# Nanobody design against a Culicoidibacter larvae ATP-cone protein

The target was an ATP-cone domain-containing protein from Culicoidibacter larvae.

Target sequence: MSLTVYYHEVIKRDGLRERFDVIKIVNAIQKAAWATGTELDYEVVQQKITAPIERAVTERAMQVEEIQDMVEVALMQEYPKVAKAYILYRDTRNRERAKREAAREQNR

Starting nanobody, numbered sequentially rather than by an antibody scheme: QVQLQESGGGLVQAGGSLRLSCAASGSIIRRSITTWYRQAPGKQREWVATMIGPKYIRYASSVEGRFTLSRDNAKNTVYLQMNSLKPEDTAVYYCNLEKGNNEYWGQGTQVTVSS

This is the structural model for those sequences.
């Protein structure tokens, strides 16, 4: 039975709100796992990483940075090498976003 | 060299069903990220569904409850079962697969739903 669950919003870096989507988190974890040659156990990922976050977002709206911090802490406990790659992936994405923003300003 | 081949498209009456297949030429479906997109003439490409492992499957709201992703690792094939088809589902459907640093696209398969 699929229960109707009210997912709280995630507050993005620009202040906009959107509905929480756990698959974006798992996408990032999977990419970090590939970078380290790690084979994920999806039961562990669910029980130790994504389920606690899903519970937290039903209680209050959370900023993206809070959710990312929770992911990093949980990954460090379960998959330390993946955690390091996840942090680097997050940093790479932030730098790419900043570059695109800078490029758009220059091309105005 | 890995290639993706979509199949299973065709013409079907509204309310009917089709099963799309996305077959990989190499053993890459296991632990991949598989996504279906669709694009109708004159419209932007639309996300349909994504699968990451056996536990993380998401669908666009327009297809949830009607479409089902599955996979057969032994055959290196991902399936999109499309039930209760509507004319607005008419589009070219594309399979996308990511694994490691690689991204693969199929050629697309046409689905046409007549009223």
């Amino acid at each position: 039975m699929s229960l109707t669950v009210y997912y709280h919003e995630v507050i993005k870096r620009d202040g906009l709100r959107e509905r929480f989507d756990v698959i974006k988190i798992v996408n990032a974890i999977q990419k970090a796992a590939w970078a380290t040659g790690t084979e994920l156990d999806y039961e562990v990922v669910q029980q130790k990483i994504t389920a606690p976050i899903e519970r937290a977002v039903t209680e209050r709206a959370m900023q993206v940075e809070e959710i990312q911090d929770m992911v990093e802490v949980a990954l460090m406990q379960e998959y330390p090498k993946v955690a390091k790659a996840y942090i680097l992936y997050r940093d790479t994405r932030n730098r790419e976003r900043a570059k695109r923003e800078a490029a758009r300003e220059q091309n105005r | 060299q890995v290639q993706l081949q979509e199949s299973g498209g065709g013409l079907v009456q509204a309310g009917g069903s089709l099963r799309l297949s996305c077959a990989a030429s190499g053993s890459i479906i296991r632990r991949s990220i598989t996504t279906w997109y669709r694009q109708a003439p004159g419209k932007q490409r639309e996300w349909v569904a994504t699968m990451i492992g056996p536990k993380y499957i998401r669908y666009a709201s327009s297809v949830e409850g009607r479409f089902t992703l599955s996979r057969d690792n032994a055959k290196n094939t991902v399936y999109l079962q499309m039930n209760s088809l509507k004319p607005e589902d008419t589009a070219v459907y594309y399979c996308n697969l990511e694994k490691g640093n690689n991204e693969y696209w199929g050629q697309g398969t046409q689905v046409t739903v007549s009223s």

All structures and binding outcomes described here were computed, and none was measured.

## The contacts with target E39, W34 and D21

Round 1 tested R31Y in the nanobody's CDR1. R31 had packed against the target's loop residue E39, formed a salt bridge with it and hydrogen-bonded to the backbone of target L40. Predicted binding was about the same, so the starting design remained the parent sequence, the best so far and the base for further mutations.

Y31 still lay against E39 and made a backbone hydrogen bond to target W34. Elsewhere, nanobody R58 gained packing on target D21, while nanobody T50 lost touch with target I23. The salt bridge appeared dispensable, perhaps because charge pairs on exposed loops compete with water.

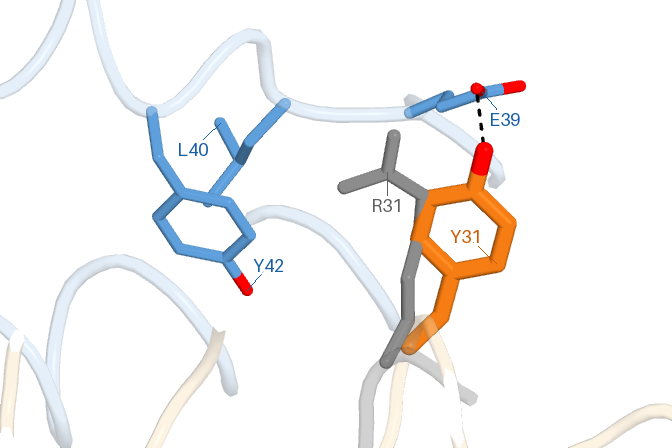
R31Y near target E39, L40 and Y42, with the old side chain in gray, the new one in orange and target residues in blue. These views use one predicted model apiece and draw its polar contacts as dashes; some don't hold up in repeat predictions, and the text doesn't count them.

In round 2, K99L changed a CDR3 lysine that rested against W34, on a target helix. The mutant was predicted to bind far worse and was dropped. It could not be placed reliably on the target. Lysine can lay its long chain and positive charge across a tryptophan ring, and the shorter, branched leucine may have been unable to copy that arrangement.

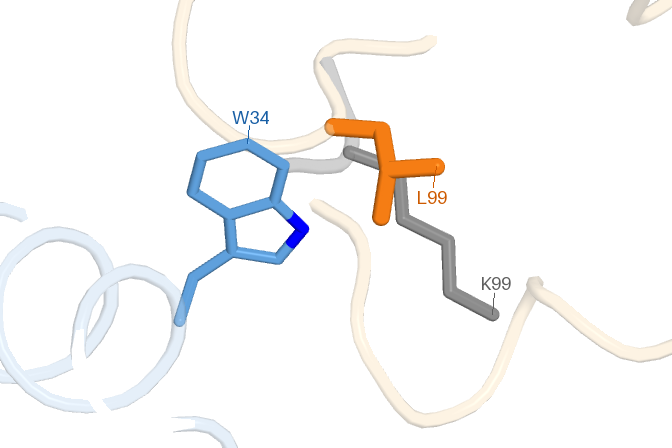
K99L beside target W34.

Round 3 introduced R58Y in CDR2, where the arginine formed a salt bridge with target D21 and packed against target I23. The result was a large predicted loss, and the parent sequence stayed. With no dependable model of the complex, the cause was uncertain, but a broad, rigid ring may have been hard to fit beside D21 and I23.

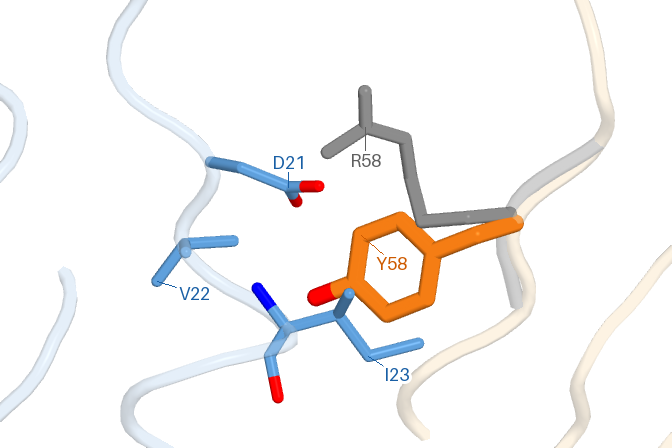
R58Y laid onto the earlier design's pose, with target D21, V22 and I23.

G100Y, in round 4, put a tyrosine in place of a CDR3 glycine that only grazed target W34. This design was predicted to bind better and became the parent sequence. Y100 packed against W34, joining nanobody I33, E98 and K99 around the tryptophan. The gain plausibly came from covering more of that large ring with a side chain that also carried a polar tip.

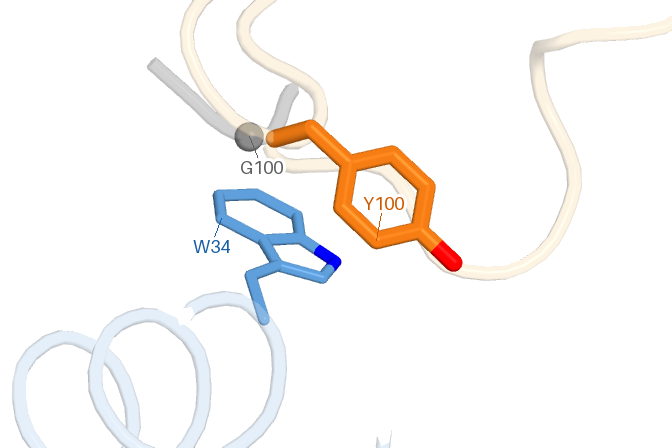
G100Y beside target W34.

## Along the target helices and neighboring loops

Round 5 tried K55I in CDR2. K55 lay across target Y42, E43 and Q46, with a salt bridge to E43 and a hydrogen bond to Q46. There was no clear change in predicted binding, and K55 was retained. Isoleucine touched the same residues without either polar bond, which suggested that those bonds added little net benefit.

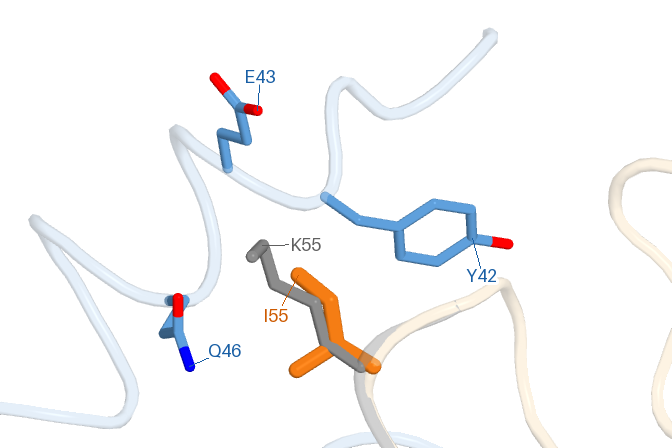
K55I with target Y42, E43 and Q46.

Round 6 made the neighboring mutation Y56P. The tyrosine nestled among target I23, V26, Y42, V45, Q46 and T50, and hydrogen-bonded to both T50 and the backbone of Q46. The proline variant was predicted to bind far worse and was discarded.

No trustworthy binding position emerged for it. Y56 had combined a ring suited to a largely hydrophobic patch between helices with the ability to hydrogen-bond there. Proline lacked both the reach and the hydroxyl, and its restricted backbone may also have distorted CDR2.

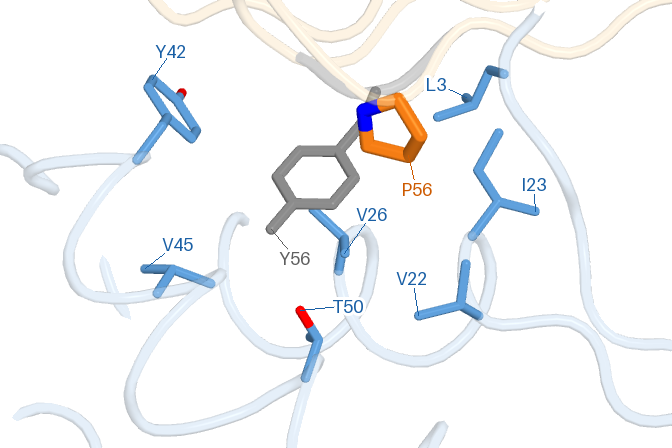
Y56P with target L3, V22, I23, V26, Y42, V45 and T50.

Round 7 returned to CDR1 with R31S, replacing the arginine that paired with target E39 and bonded to the backbone of target L40. Predicted binding held level, so the parent sequence was unchanged.

S31 hydrogen-bonded to E39 and made a backbone hydrogen bond to target W34. As with Y31, nanobody R58 gained packing on target D21 and nanobody T50 lost its contact with target I23. That side chains as different as arginine, tyrosine and serine performed alike pointed to a permissive position.

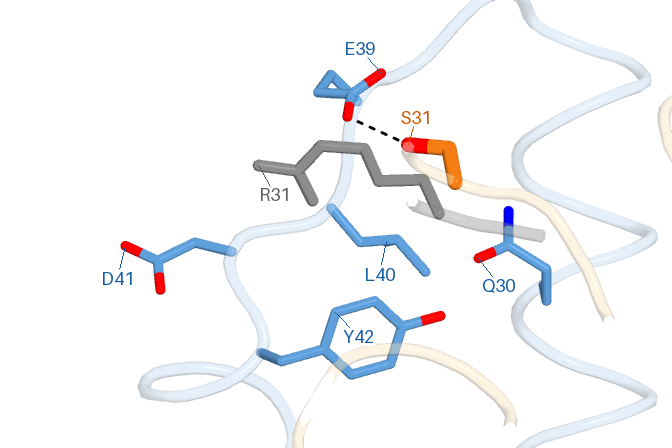
R31S with target Q30, E39, L40, D41 and Y42.

The mutation in round 8 was E98I, in CDR3. E98 formed a salt bridge with target K31 and leaned on target W34. A large predicted loss ruled the variant out, and its placement on the target was too uncertain to interpret. Isoleucine probably left K31 without a charge partner, although its branched shape could also have disturbed the loop.

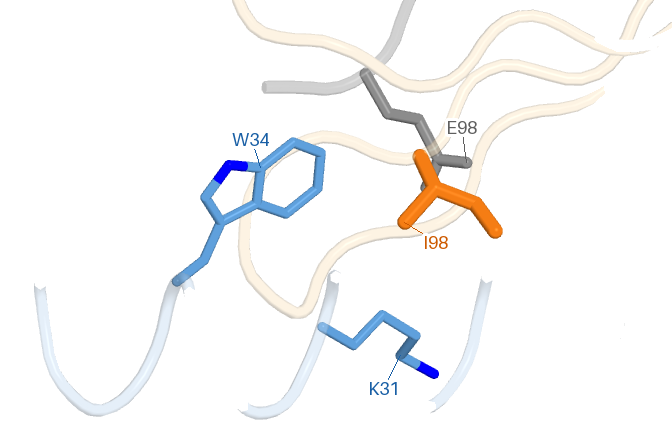
E98I with target K31 and W34.

In round 9, K55G removed the CDR2 side chain that spanned target Y42, E43 and Q46. The design was predicted to bind worse and was not carried forward. G55 kept no stable contact with the target, though nanobody R31 picked up packing on Y42. Since isoleucine had been tolerated, the lost charge was an unlikely explanation. Having no side chain at all, or a more flexible backbone, seemed more likely to be the problem.

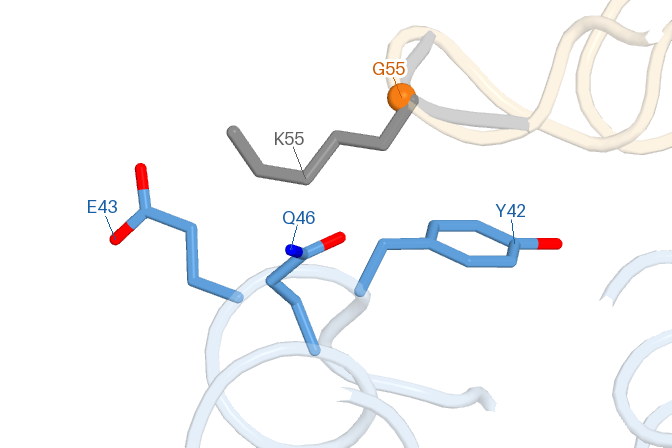
K55G with target Y42, E43 and Q46.

Round 10 tested R58S in CDR2. In the current parent sequence, R58 made salt bridges with target D21 and E54 and packed against target I23. The serine brought a predicted gain, and the new parent sequence carried both G100Y and R58S.

S58 hydrogen-bonded to D21 and kept the contact with I23. Together with the tyrosine result, this suggested a site with limited room, where a small hydrogen-bond donor could satisfy the aspartate without the cost of confining a long, flexible arginine.

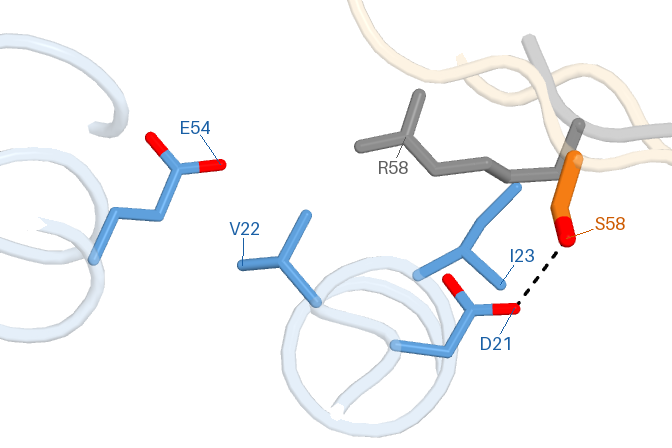
R58S with target D21, V22, I23 and E54.

## The surroundings of target W34

Round 11 examined Y100F, which removed only the hydroxyl from the CDR3 ring resting on target W34. The phenylalanine version was predicted to bind worse, so Y100 stayed. F100 still packed against W34, and the contacts did not explain the difference. The hydroxyl may have suited a partly exposed site or helped the loop hold its shape.

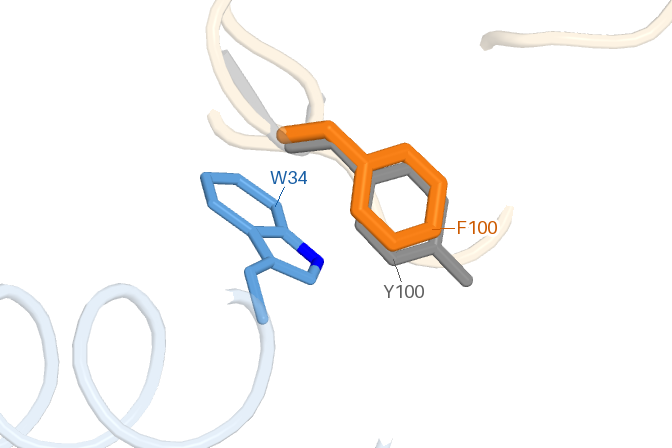
Y100F beside target W34.

N101D, in round 12, added a negative charge at a CDR3 position that had no lasting contact with the target. The prediction was essentially unchanged, and the mutation was not kept. D101 also stayed clear of the target, which probably explained why the charge mattered so little.

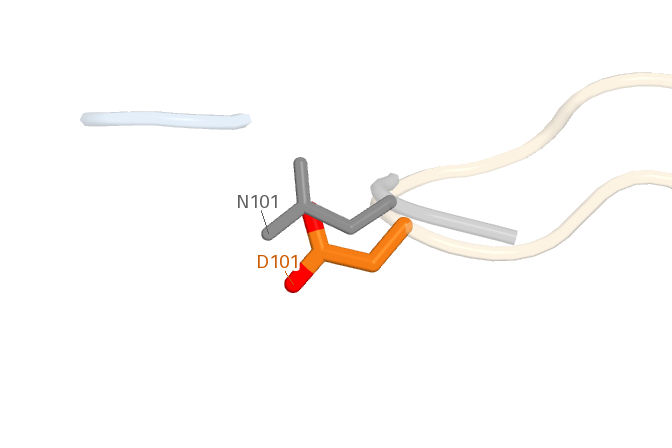
N101D, with no target residue close enough to be drawn.

Round 13 shortened a CDR1 side chain with I33A. The isoleucine had packed against target Q30 and W34. Predicted binding became far worse, and the parent sequence was retained. A33 lost Q30 and only brushed W34. The isoleucine's hydrophobic bulk had apparently filled the space against this helix, and a single methyl group likely left a gap.

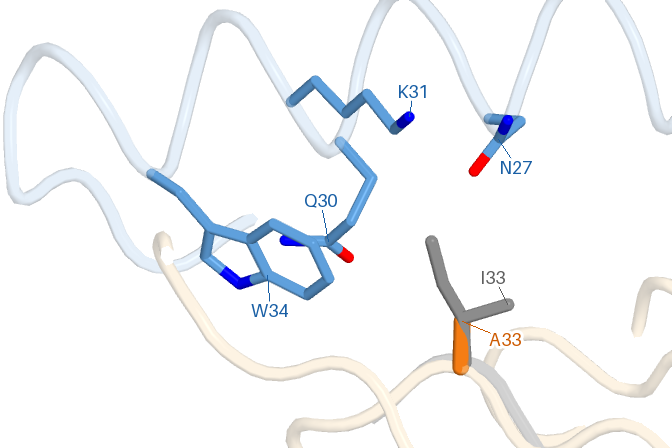
I33A with target N27, Q30, K31 and W34.

## Near target I23, W34 and Y42

In round 14, I57T made a CDR2 residue more polar at a position that only just reached target I23. It produced neither a predicted gain nor a predicted loss, and I57 stayed. T57 made the same marginal contact. Threonine preserved the branching near the backbone, and little hydrophobic contact with the target seemed to be at stake.

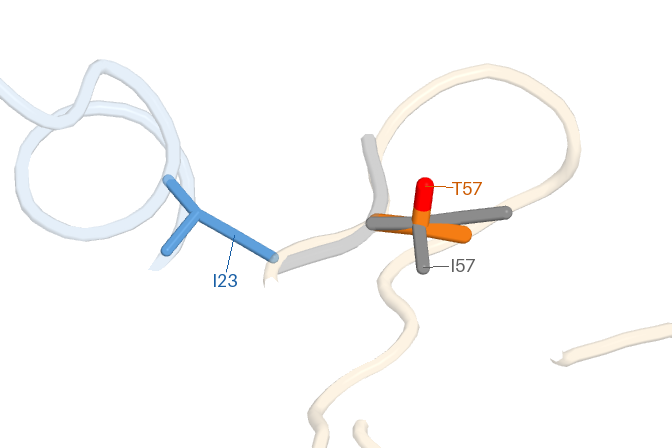
I57T near target I23.

Round 15 tried S32A in CDR1, where the serine made glancing contact with target W34. The variant was predicted to bind about as well as the parent sequence and was set aside. A32 touched W34 just as lightly, suggesting that the serine hydroxyl contributed little.

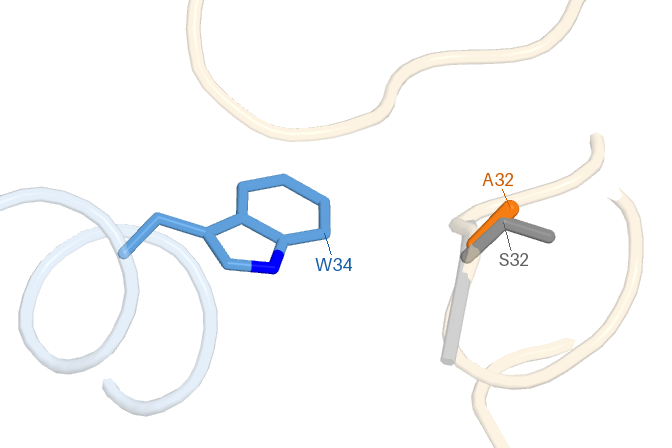
S32A near target W34.

K55S followed in round 16, replacing the CDR2 lysine that packed on target Y42, E43 and Q46 and made polar bonds to the latter two. Predicted binding was again comparable, so the parent sequence stood.

S55 merely skimmed target M1, L3 and Q46. Serine thus gave up most of the lysine's contacts without the predicted loss seen for glycine. Neither charge nor extensive packing appeared necessary here, which made added backbone flexibility the more plausible explanation for K55G.

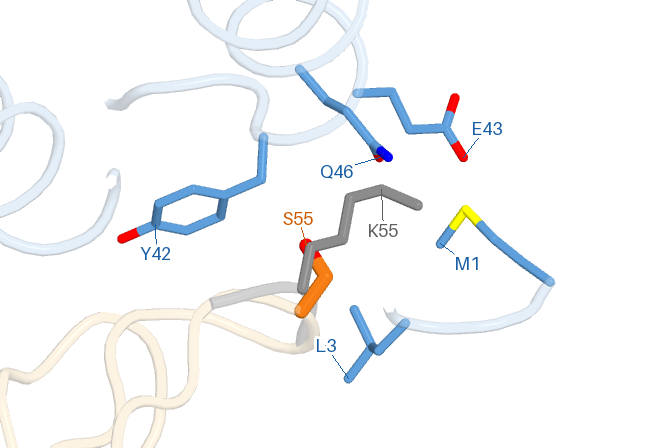
K55S with target M1, L3, Y42, E43 and Q46.

Round 17 tested P54R, exchanging a CDR2 proline that sat against target Y42. The mutation made no appreciable difference to predicted binding and was not adopted. R54 formed no persistent target contact, so the proline's packing on Y42 was probably a minor part of the interface.

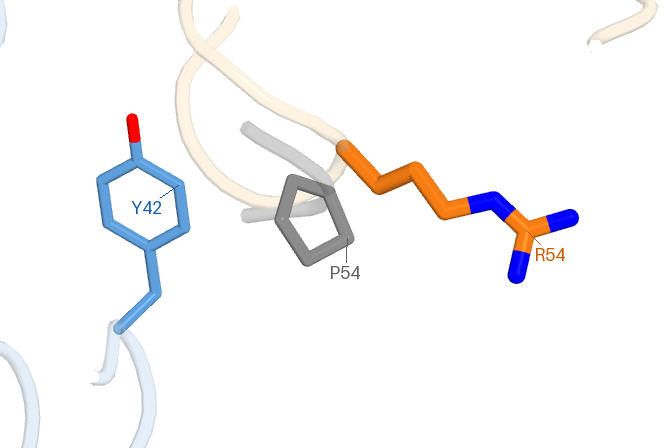
P54R near target Y42.

## The resulting nanobody

The best design overall came from round 10 and differed from the start by R58S and G100Y. It was predicted to bind far better than the starting nanobody, with moderate confidence in the modelled interface.

Final sequence: QVQLQESGGGLVQAGGSLRLSCAASGSIIRRSITTWYRQAPGKQREWVATMIGPKYISYASSVEGRFTLSRDNAKNTVYLQMNSLKPEDTAVYYCNLEKYNNEYWGQGTQVTVSS

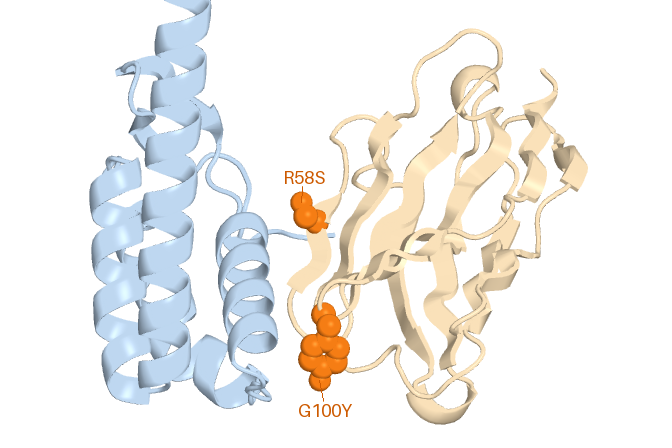
The whole final complex, with the target in pale blue, the nanobody in pale orange and the side chains that differ from the start as orange spheres.

## What the target asked of a binder

The predictions favored close coverage of target W34 and its helix. That meant hydrophobic bulk at nanobody position 33, a glutamate at 98 to pair with target K31, and a lysine at 99 against the tryptophan. At 100, tyrosine was preferred to both glycine and phenylalanine.

In CDR2, they favored the large, hydrogen-bonding Y56 among target I23, V26, V45 and T50, and a small polar residue at 58 beside target D21. Nanobody T50 and I52 also packed against the I23 helix but were never varied. Nanobody positions 31, 32, 54, 57 and 101 tolerated the substitutions tried, and 55 accepted isoleucine or serine.

The changes to avoid, according to the predictions, were shrinking I33, putting branched hydrophobic residues at 98 or 99, and placing glycine at 55, proline at 56 or a bulky ring at 58. A modelled salt bridge was not enough to mark a residue as important: the one to target K31 appeared to matter, whereas those to target E39, E43, D21 and E54 could be given up without a predicted loss.